The target was an ArsR-type helix-turn-helix domain protein from a bacterium of the Parcubacteria group. Its site had two parts. One combined helical residues with an acidic loop, offering both hydrophobic surface and charge. The other was an arginine-bearing pair of strands and the turn between them.

Target sequence: MLTKKQAEIIKNDVSKGSVQLAVMLNALSDTGRLKIFRLLTKYEDLCVTDLANVLEVSVPAASQGLRIMELSGLVKKERRGQMICYVVARDMPLVRALQRIVTGVHVTAKDSR

Starting antibody Fv: VH: QVQLVQSGAEVKKPGSSVKVSCKASGYTFSDLRVHWVRQAPGQGLEWMGWILPGFGLTQYNEKFKGRVTITADKSTSTAYMELSSLRSEDTAVYYCARQKGRLDYWGQGTTVTVSS VL: DIQMTQSPSSLSASVGDRVTITCKASQNINEYLAWYQQKPGKAPKSLISSANILQSGVPSRFSGSGSGTDFTLTISSLQPEDFATYFCQQKYDYPLTFGQGTKVEIK

Computed backbone of the complex, before any changes:
């Protein structure tokens, strides 16, 4: 039987990272934001105006999507003169894992057997 | 091994146009920006613009706006820079360079001479 | 436009000397600075990115430092193959701009 202290320790351990992951997954649950995250994973130096151009959306729409992803911890804002650019938060293992999911892992010839 | 091979030297008259090619090999051409940088005799380096070939997305130095056009042909892995309304001050060596973080691989340069 | 000013414009040095080249930006560019080496008749070669990150295959005698507006390239012990012109480049804002160059000559 768990003591009150033991239950609290287990509850805290299960909750660690679950909130962060849920927030990140919710941020990627939109098709537009998912496309932005995939583009930022593959291409360097894409700024808000570049993303708006590539995705054929308004600059405000691209900016709003990027801000949602920033608040979730998926991306970081980088101010470069007049441009506002974003990079994937690659320093976080959870973010790197999500990058692999959204870009797909290529099946090797060995694995296809 | 990454390689950028440029077209040969050109001698042009004022008011004409030049189109320099840059054939890339050894990497996925569509994935990385190609920059154009020129160097007048005895001078420093001057950035002209770039293209991201996968989308045809470009950025230009406003100094050259209206005179420079940067294009890419993904089927031949070749970037192009066309400079119109040539003047004597456009005499320079023109380089293409791949961006991966910084400009890590450069073409051999193409000398363009503009003279009457 | 962000102006990049290199000092000195040229210098003479002997093999084994410690060489220091500075690059000053007209405004804050954070760490968005690269260094290139160019030998006569050749294309530039990348040495350093992000102010202090040495490129693969570049000898460890090259180092970069600085952030904001003031940046330094150092060659700790000059070698015969290091006589060249060195350029800094900012990648912070458009148009991308280069310093005017620093020529390192044999004394």
């Amino acid at each position: 039987m768990l003591t009150k202290k033991q239950a609290e320790i287990i509850k805290n351990d299960v909750s660690k990272g679950s909130v962060q992951l849920a927030v990140m997954l919710n941020a990627l649950s939109d098709t537009g934001r998912l496309k932005i995250f995939r583009l930022l994973t593959k291409y360097e130096d894409l700024c808000v105006t570049d993303l708006a151009n590539v995705l054929e959306v308004s600059v405000p729409a691209a900016s709003q999507g990027l801000r949602i992803m920033e608040l979730s911890g998926l991306v970081k804002k980088e101010r470069r003169g007049q441009m506002i650019c974003y990079v994937v938060a690659r320093d976080m293992p959870l973010v790197r894992a999500l990058q692999r999911i959204v870009t797909g892992v290529h099946v090797t010839a060995k694995d296809s057997r | 091994q990454v390689q950028l091979v440029q077209s040969g030297a050109e001698v042009k008259k004022p008011g004409s146009s030049v189109k320099v090619s840059c054939k890339a090999s050894g990497y996925t051409f569509s994935d990385l920006r190609v920059h154009w940088v020129r160097q007048a005799p005895g001078q420093g380096l001057e950035w002209m613009g770039w293209i991201l070939p996968g989308f045809g997305l470009t950025q230009y130095n406003e100094k050259f706006k209206g005179r420079v056009t940067i294009t890419a042909d993904k089927s031949t892995s070749t970037a192009y820079m066309e400079l119109s309304s040539l003047r004597s001050e456009d005499t320079a060596v023109y380089y293409c360079a791949r961006q991966k973080g910084r400009l890590d691989y450069w073409g051999q340069g193409t000398t363009v001479t503009v003279s009457s | 436009d962000i102006q990049m000013t290199q000092s000195p414009s040229s210098l003479s040095a002997s093999v084994g000397d410690r060489v220091t080249i500075t690059c000053k930006a007209s405004q804050n560019i954070n760490e968005y600075l690269a260094w290139y080496q160019q030998k006569p008749g050749k294309a530039p070669k990348s040495l350093i990115s992000s102010a202090n990150i040495l490129q693969s295959g570049v000898p460890s005698r090259f180092s970069g430092s600085g952030s904001g507006t003031d940046f330094t390239l150092t060659i700790s012990s000059l070698q015969p193959e290091d006589f060249a012109t060195y350029f800094c480049q900012q990648k912070y804002d458009y148009p991308l701009t280069f310093g005017q160059g620093t020529k390192v000559e044999i004394k």

Heavy- and light-chain residues carry the prefixes H: and L:, target residues carry none, and numbering is sequential along each chain. Every structure and every effect on binding described here was computed by a predictive model, not measured. Each mutant was made from, and compared with, the best design up to that point, called the parent.

## Mutant 1: H:D31E and L:Y92Q

H:Asp31, in CDR-H1, formed a salt bridge with Lys42. L:Tyr92, in CDR-L3, lay against Arg79, Arg80 and Gly81 and hydrogen-bonded to the backbone there. Given H:D31E and L:Y92Q, the model expected greatly diminished binding. It could not place the antibody reliably. The longer acid may have fitted Lys42 poorly, or glutamine may have been a poor substitute for a flat ring.

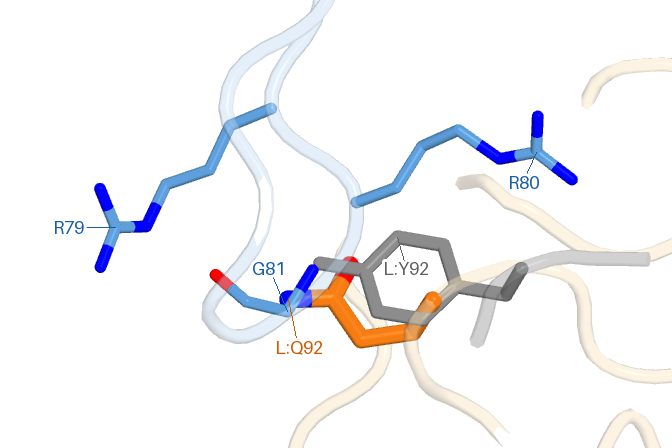
L:Y92Q beside Arg79, Arg80 and Gly81, with the old side chain gray, the new one orange and target residues blue. Throughout, dashed lines are the polar contacts of just the one model drawn; the text goes by what most predictions agree on, which may be fewer bonds.

## Mutant 2: L:Y32R and L:Y92F

L:Tyr32, in CDR-L1, hydrogen-bonded to Glu78 and rested on Arg80, while L:Tyr92 covered the neighboring turn. Our model estimated that L:Y32R with L:Y92F boosted binding. L:Arg32 formed salt bridges with Asp45 and Glu78, which plausibly outweighed its closeness to the like-charged Arg80. L:Phe92 kept a ring against Arg80 and hydrogen-bonded to it through its own backbone, suggesting that the hydroxyl was dispensable. Both mutations were carried forward, their separate contributions unknown.

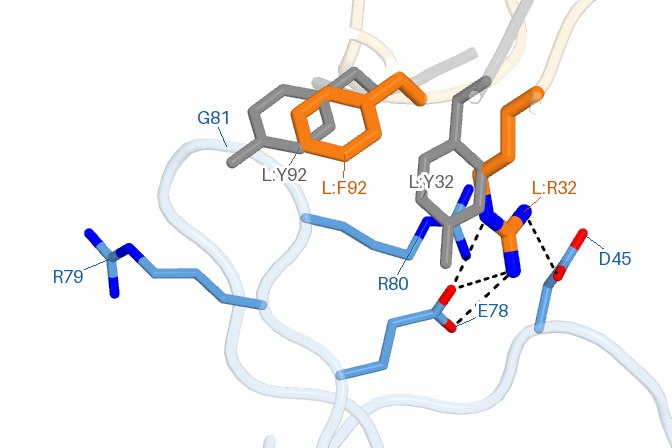
L:Y32R and L:Y92F with Asp45, Glu78, Arg79, Arg80 and Gly81.

## Mutant 3: H:L57E and L:R32K

H:Leu57, in CDR-H2, lay against Asp50, and L:Arg32 paired with Asp45 and Glu78. Relative to the parent, H:L57E with L:R32K sharply weakened the predicted association. No dependable complex emerged. Placing a carboxylate beside Asp50 probably caused repulsion, although lysine may also have failed to reproduce arginine's broad, forked contact.

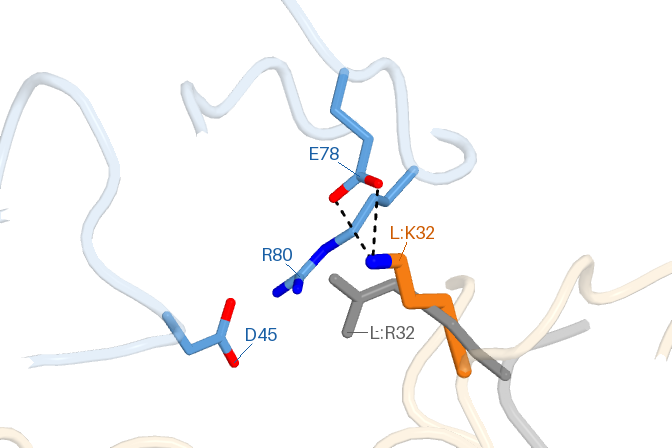
L:R32K with Asp45, Glu78 and Arg80.

## Mutant 4: H:F55L

H:Phe55, in CDR-H2, sat on the hydrophobic patch of Leu39, Tyr43 and Val54. Against the target, H:F55L made for a better predicted binder. Leucine kept those partners and added Leu46, while nearby H:Leu57 gained contact with Val54. A smaller, branched side chain apparently nestled into the patch better than a rigid ring. The mutation was retained.

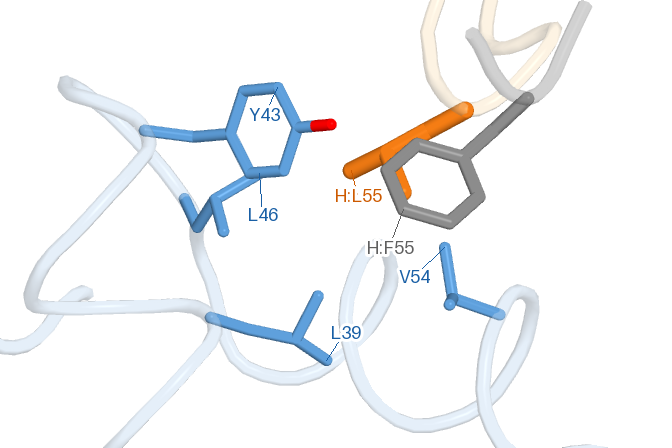
H:F55L among Leu39, Tyr43, Leu46 and Val54.

## Mutant 5: H:G101Y and L:D93I

H:Gly101, in CDR-H3, hydrogen-bonded to Glu44 through its backbone, and L:Asp93 rested against Arg80 and Gly81. Given H:G101Y and L:D93I, the model expected much poorer binding. It settled on no clear binding mode. Tyrosine may have crowded a close backbone approach, and isoleucine removed an acid from beside an arginine.

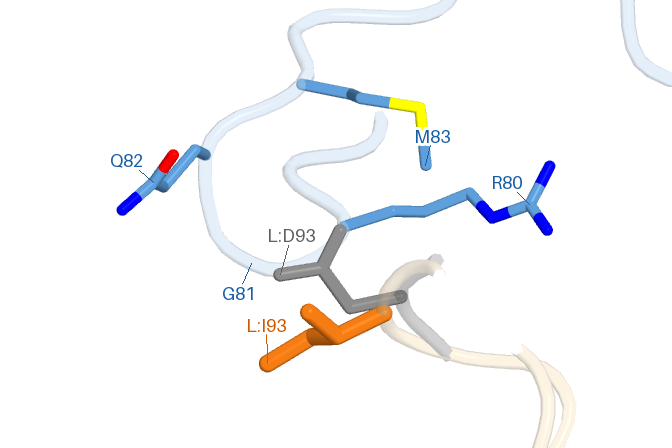
L:D93I, overlaid on the earlier design's pose, near Arg80, Gly81, Gln82 and Met83.

## Mutant 6: H:G54E and L:D93G

H:Gly54, in CDR-H2, only grazed Tyr43, while L:Asp93 lay on Arg80 and Gly81. Our model estimated that H:G54E with L:D93G severely diminished binding. The antibody's position became uncertain. Glycine permits backbone angles that other residues resist, so removing one and introducing another could have disturbed either loop.

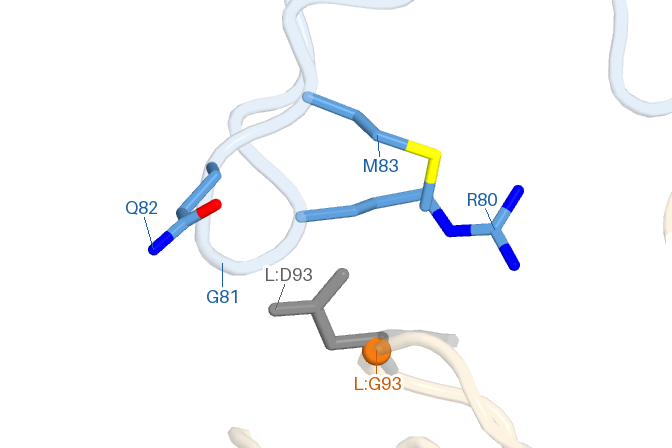
L:D93G, superposed on the earlier design's pose, with Arg80, Gly81, Gln82 and Met83.

## Mutant 7: H:D31S and L:D93P

H:Asp31 paired with Lys42, and L:Asp93 adjoined Arg80 and Gly81. Relative to the parent, H:D31S with L:D93P greatly weakened the modelled association. No trustworthy arrangement was found. Serine could not keep the salt bridge and proline would have constrained CDR-L3, so either could have been responsible.

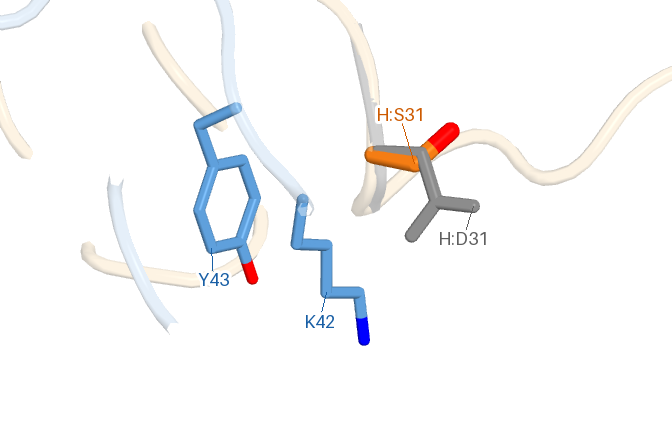
H:D31S, overlaid on the earlier design's pose, beside Lys42 and Tyr43.

## Mutant 8: H:L52I and H:Q99R

H:Leu52, in CDR-H2, pressed against Tyr43, and H:Gln99, in CDR-H3, hydrogen-bonded to Glu44 and Asp45. Against the target, H:L52I with H:Q99R made for a far worse predicted binder. The model could not dock it convincingly. Although arginine complemented the acids in charge, it may have been too long for the space, or isoleucine's earlier branch may have spoiled the fit to Tyr43.

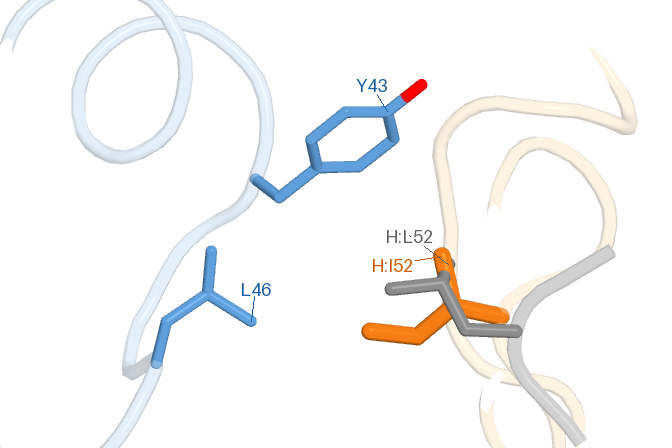
H:L52I with Tyr43 and Leu46.

## Mutant 9: H:G54L

H:Gly54 made only glancing contact with Tyr43. Given H:G54L alone, the model expected greatly diminished binding. The complex lost any well-defined geometry. Since glutamate had also appeared here in a much poorer mutant, the position probably needed glycine's small size or backbone freedom, despite contributing little direct contact.

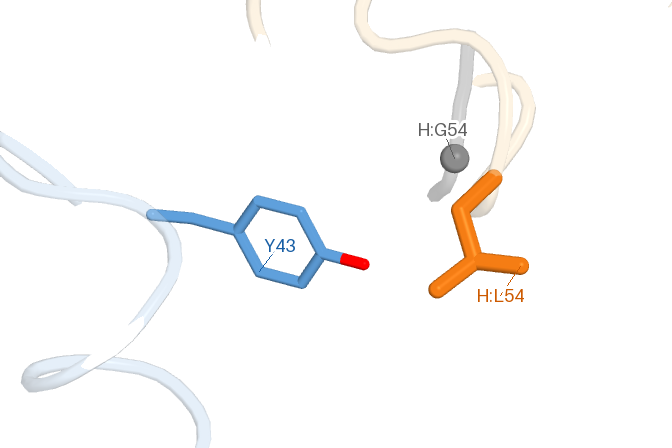
H:G54L beside Tyr43.

## Mutant 10: L:K91P and L:F92L

L:Lys91 and L:Phe92 both hydrogen-bonded to Arg80 through their backbones, and the phenylalanine also covered Arg80 and Gly81. Our model estimated that L:K91P with L:F92L drastically reduced binding. No reliable placement resulted. Proline may have bent the backbone away from Arg80, while leucine, like glutamine before it, lacked a flat aromatic face.

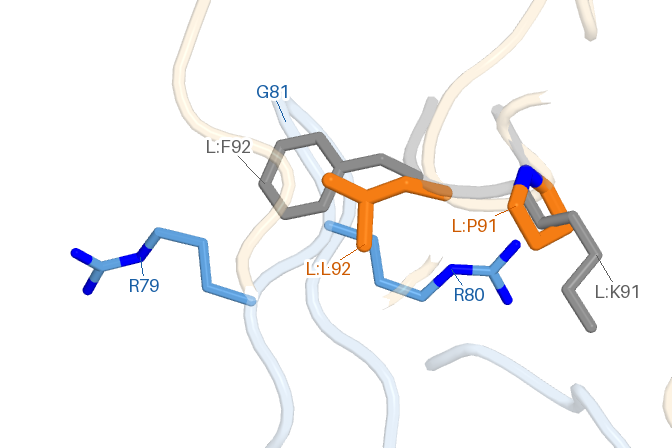
L:K91P and L:F92L, laid over the earlier design's pose, with Arg79, Arg80 and Gly81.

## Mutant 11: H:R33K and H:L55R

H:Arg33, in CDR-H1, hydrogen-bonded to the backbone of Glu44 and Asp45 and leaned on Asp45. H:Leu55 occupied the patch of Leu39, Tyr43, Leu46 and Val54. Relative to the parent, H:R33K with H:L55R severely weakened the predicted association. The binding mode was unresolved. Burying a charge in the hydrophobic patch seemed the likelier cause, though it was not tested alone.

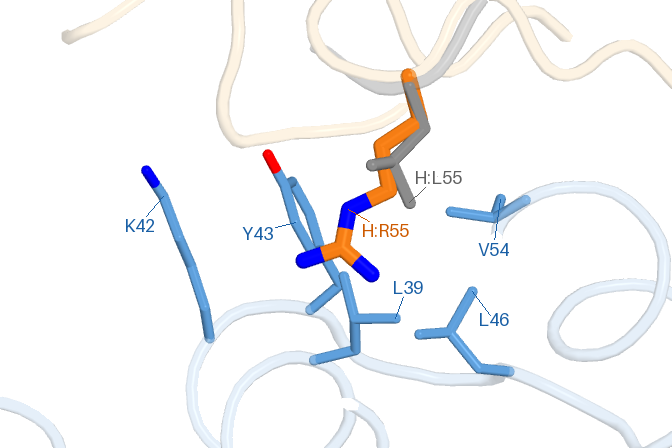
H:L55R, superposed on the earlier design's pose, among Leu39, Lys42, Tyr43, Leu46 and Val54.

## Mutant 12: H:L57I and L:D93Y

H:Leu57 spanned Asp50, Asn53 and Val54, and L:Asp93 touched Arg80 and Gly81. Against the target, H:L57I with L:D93Y made for a much worse predicted binder. Isoleucine reached only Asp50, while tyrosine kept the aspartate's partners without its charge. H:Arg33 traded packing on Asp45 for a salt bridge, but H:Gln99 lost its bond to Asp45 and L:Arg32 left Arg80. Local changes in shape appeared to have unsettled the wider interface.

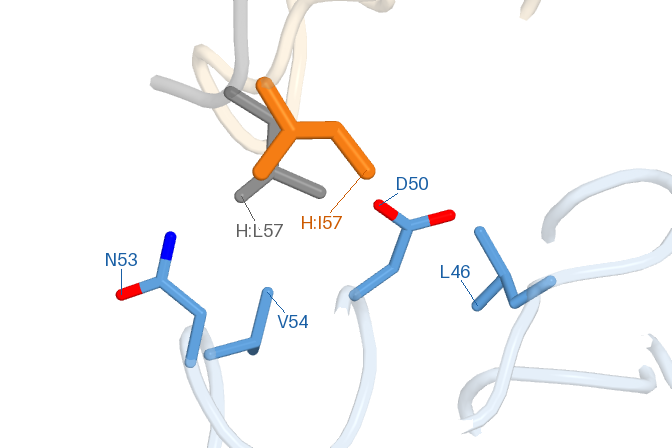
H:L57I with Leu46, Asp50, Asn53 and Val54.

## Mutant 13: H:L57T and L:R32K

H:Leu57 covered Asp50, Asn53 and Val54, while L:Arg32 paired with Glu78 and lay along Arg80. Given H:L57T and L:R32K, the model expected diminished binding. Threonine merely brushed Asn53 and Val54, and lysine kept the salt bridge but no longer rested on Arg80. H:Leu55 also lost Leu46, and L:Phe92 its hydrogen bond to Arg80. Both shorter side chains seemingly gave up useful packing. The milder decline hinted that glutamate had been the greater liability in mutant 3, although the parents differed.

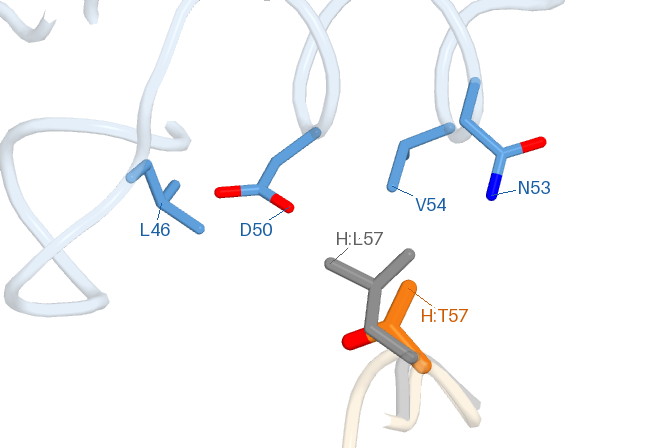
H:L57T with Leu46, Asp50, Asn53 and Val54.

## Mutant 14: L:D93E and L:Y94W

In CDR-L3, L:Asp93 lay against Arg80 and Gly81, and L:Tyr94 against Met83. Our model estimated that L:D93E with L:Y94W left binding about the same. Glutamate only skimmed Arg80, Gly81 and Met83, and tryptophan kept the contact with Met83. Preserving an acid and an aromatic ring may have sufficed, though opposing effects could have cancelled. The parent was kept.

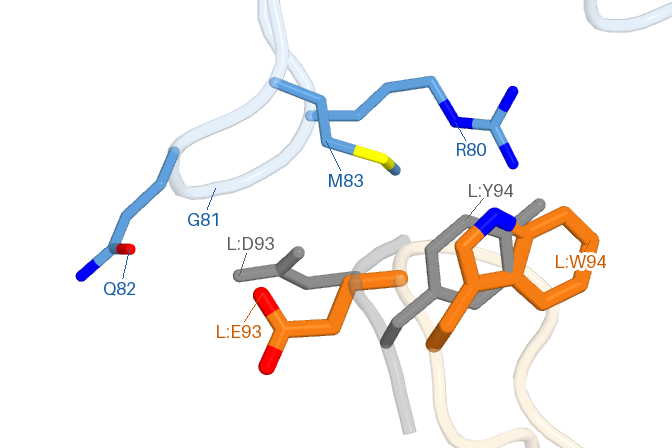
L:D93E and L:Y94W with Arg80, Gly81, Gln82 and Met83.

## Mutant 15: H:R33K and L:L96Y

H:Arg33 bonded to the backbone of Glu44 and Asp45, whereas L:Leu96, in CDR-L3, had no consistent contact with the target. Relative to the parent, H:R33K with L:L96Y strengthened the predicted association. Lysine kept the backbone bond to Asp45 and formed a salt bridge with its side chain, and tyrosine reached Arg80 with a new hydrogen bond. Either gain might have offset H:Leu55's loss of Leu46. Both mutations were carried forward, and the tolerance of lysine here pointed further to H:L55R as the problem in mutant 11.

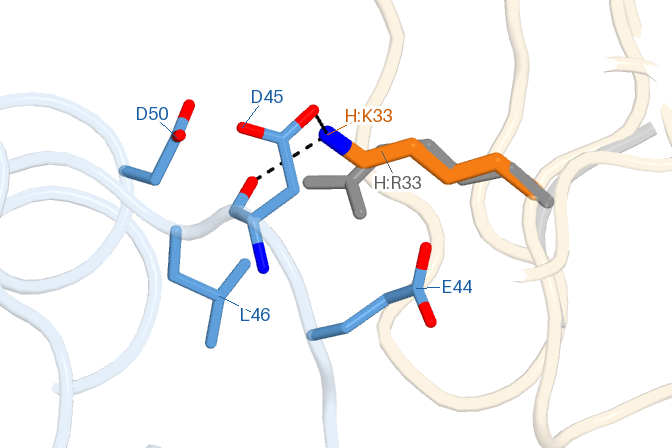
H:R33K with Glu44, Asp45, Leu46 and Asp50.

## Mutant 16: H:S30L and H:L55Y

H:Ser30, in CDR-H1, scarcely met Tyr43, and H:Leu55 sat on Leu39, Tyr43 and Val54. Against the target, H:S30L with H:L55Y made for a far worse predicted binder. H:Leu30 found no lasting partner, and tyrosine retained only Val54. H:Lys33 lost its backbone bond to Asp45, H:Gln99 its bond to Glu44, and H:Leu57 its contact with Val54. New contacts from H:Asp31 to Lys42 and Tyr43, and from L:Asn30 to Glu78, did not compensate. As with phenylalanine, a ring at position 55 probably fitted less well than leucine.

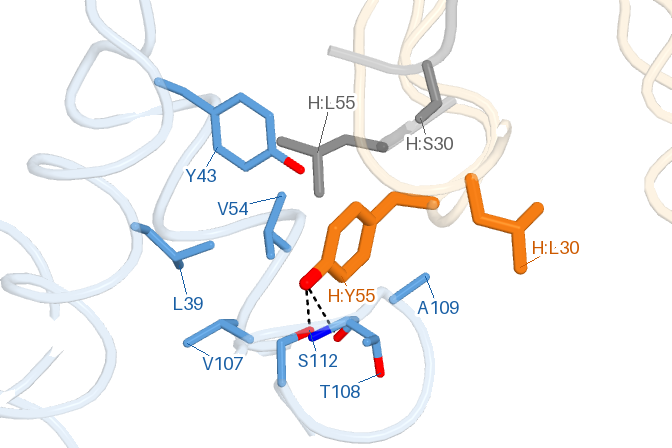
H:S30L and H:L55Y with Leu39, Tyr43, Val54, Val107, Thr108, Ala109 and Ser112.

## Mutant 17: H:D31T and L:R32E

H:Asp31 formed a salt bridge with Lys42, and L:Arg32 formed one with Glu78 while resting on Arg80. Given H:D31T and L:R32E, the model expected greatly diminished binding. Threonine still touched Lys42, but glutamate only grazed Arg79, Arg80 and Gly81, so both ion pairs were gone. H:Leu32 and H:Lys33 gained packing on the acidic loop, yet H:Gln99 lost its bond to Glu44, and L:Lys91 and L:Phe92 theirs to Arg80. Repulsion from Glu78 may have outweighed any attraction to Arg80.

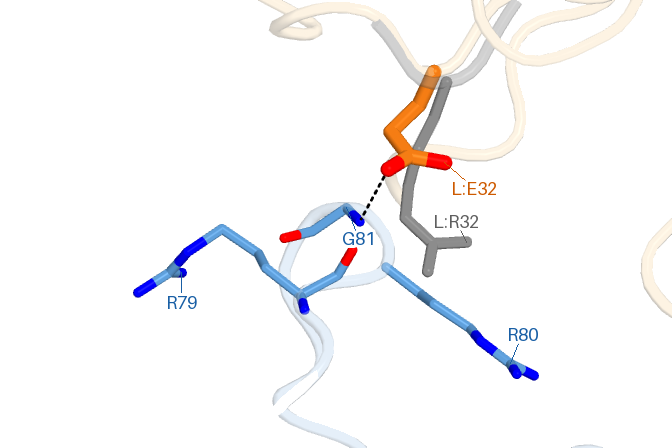
L:R32E near Arg79, Arg80 and Gly81, with the old binder laid onto the new pose.

## What the predictions favored

The best design was mutant 15, which combined H:R33K, H:F55L, L:Y32R, L:Y92F and L:L96Y. Its interface was modelled with confidence, and its predicted binding was far better than that of the starting antibody.

Final Fv: VH: QVQLVQSGAEVKKPGSSVKVSCKASGYTFSDLKVHWVRQAPGQGLEWMGWILPGLGLTQYNEKFKGRVTITADKSTSTAYMELSSLRSEDTAVYYCARQKGRLDYWGQGTTVTVSS VL: DIQMTQSPSSLSASVGDRVTITCKASQNINERLAWYQQKPGKAPKSLISSANILQSGVPSRFSGSGSGTDFTLTISSLQPEDFATYFCQQKFDYPYTFGQGTKVEIK

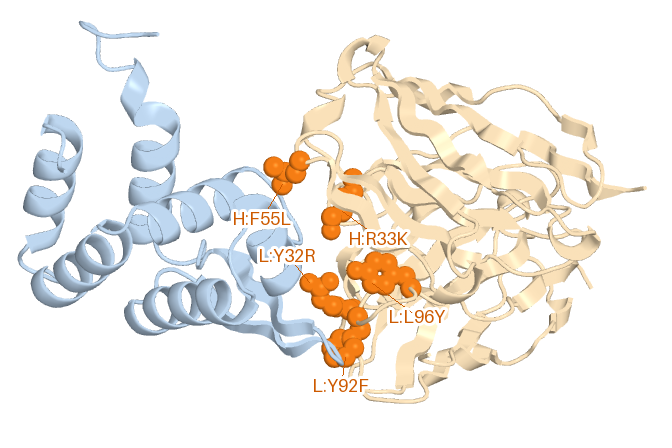
The final complex, with the target pale blue, the binder pale orange and side chains that differ from the start as orange spheres.

On the helical side, the predictions favored leucine at H:55 for the patch of Leu39, Tyr43 and Val54, flanked by H:Leu52 on Tyr43 and H:Leu57 across Asp50, Asn53 and Val54, with glycine kept at H:54. Lys42 was met by H:Asp31. The acidic Glu44 and Asp45 suited hydrogen-bond donors and a positive charge, supplied by H:Gln99, the backbone of H:Gly101 and H:Lys33.

On the strand side, the predictions favored arginine at L:32, pairing with Glu78 and lying on Arg80. CDR-L3 held Arg80 through the backbones of L:Lys91 and L:Phe92 and through L:Tyr96. Aromatic rings at L:92 and L:94 covered the turn and Met83, with an acid between them at L:93.

The predictions argued against charge or aromatic bulk at H:55, acids facing Asp50 or Glu78, β-branched residues at H:57, prolines in CDR-L3, and replacement of H:Asp31 or either contacting glycine. Only the preferences for leucine over phenylalanine at H:55 and glycine over leucine at H:54 came from single mutations; the rest were inferred from paired changes and modelled contacts.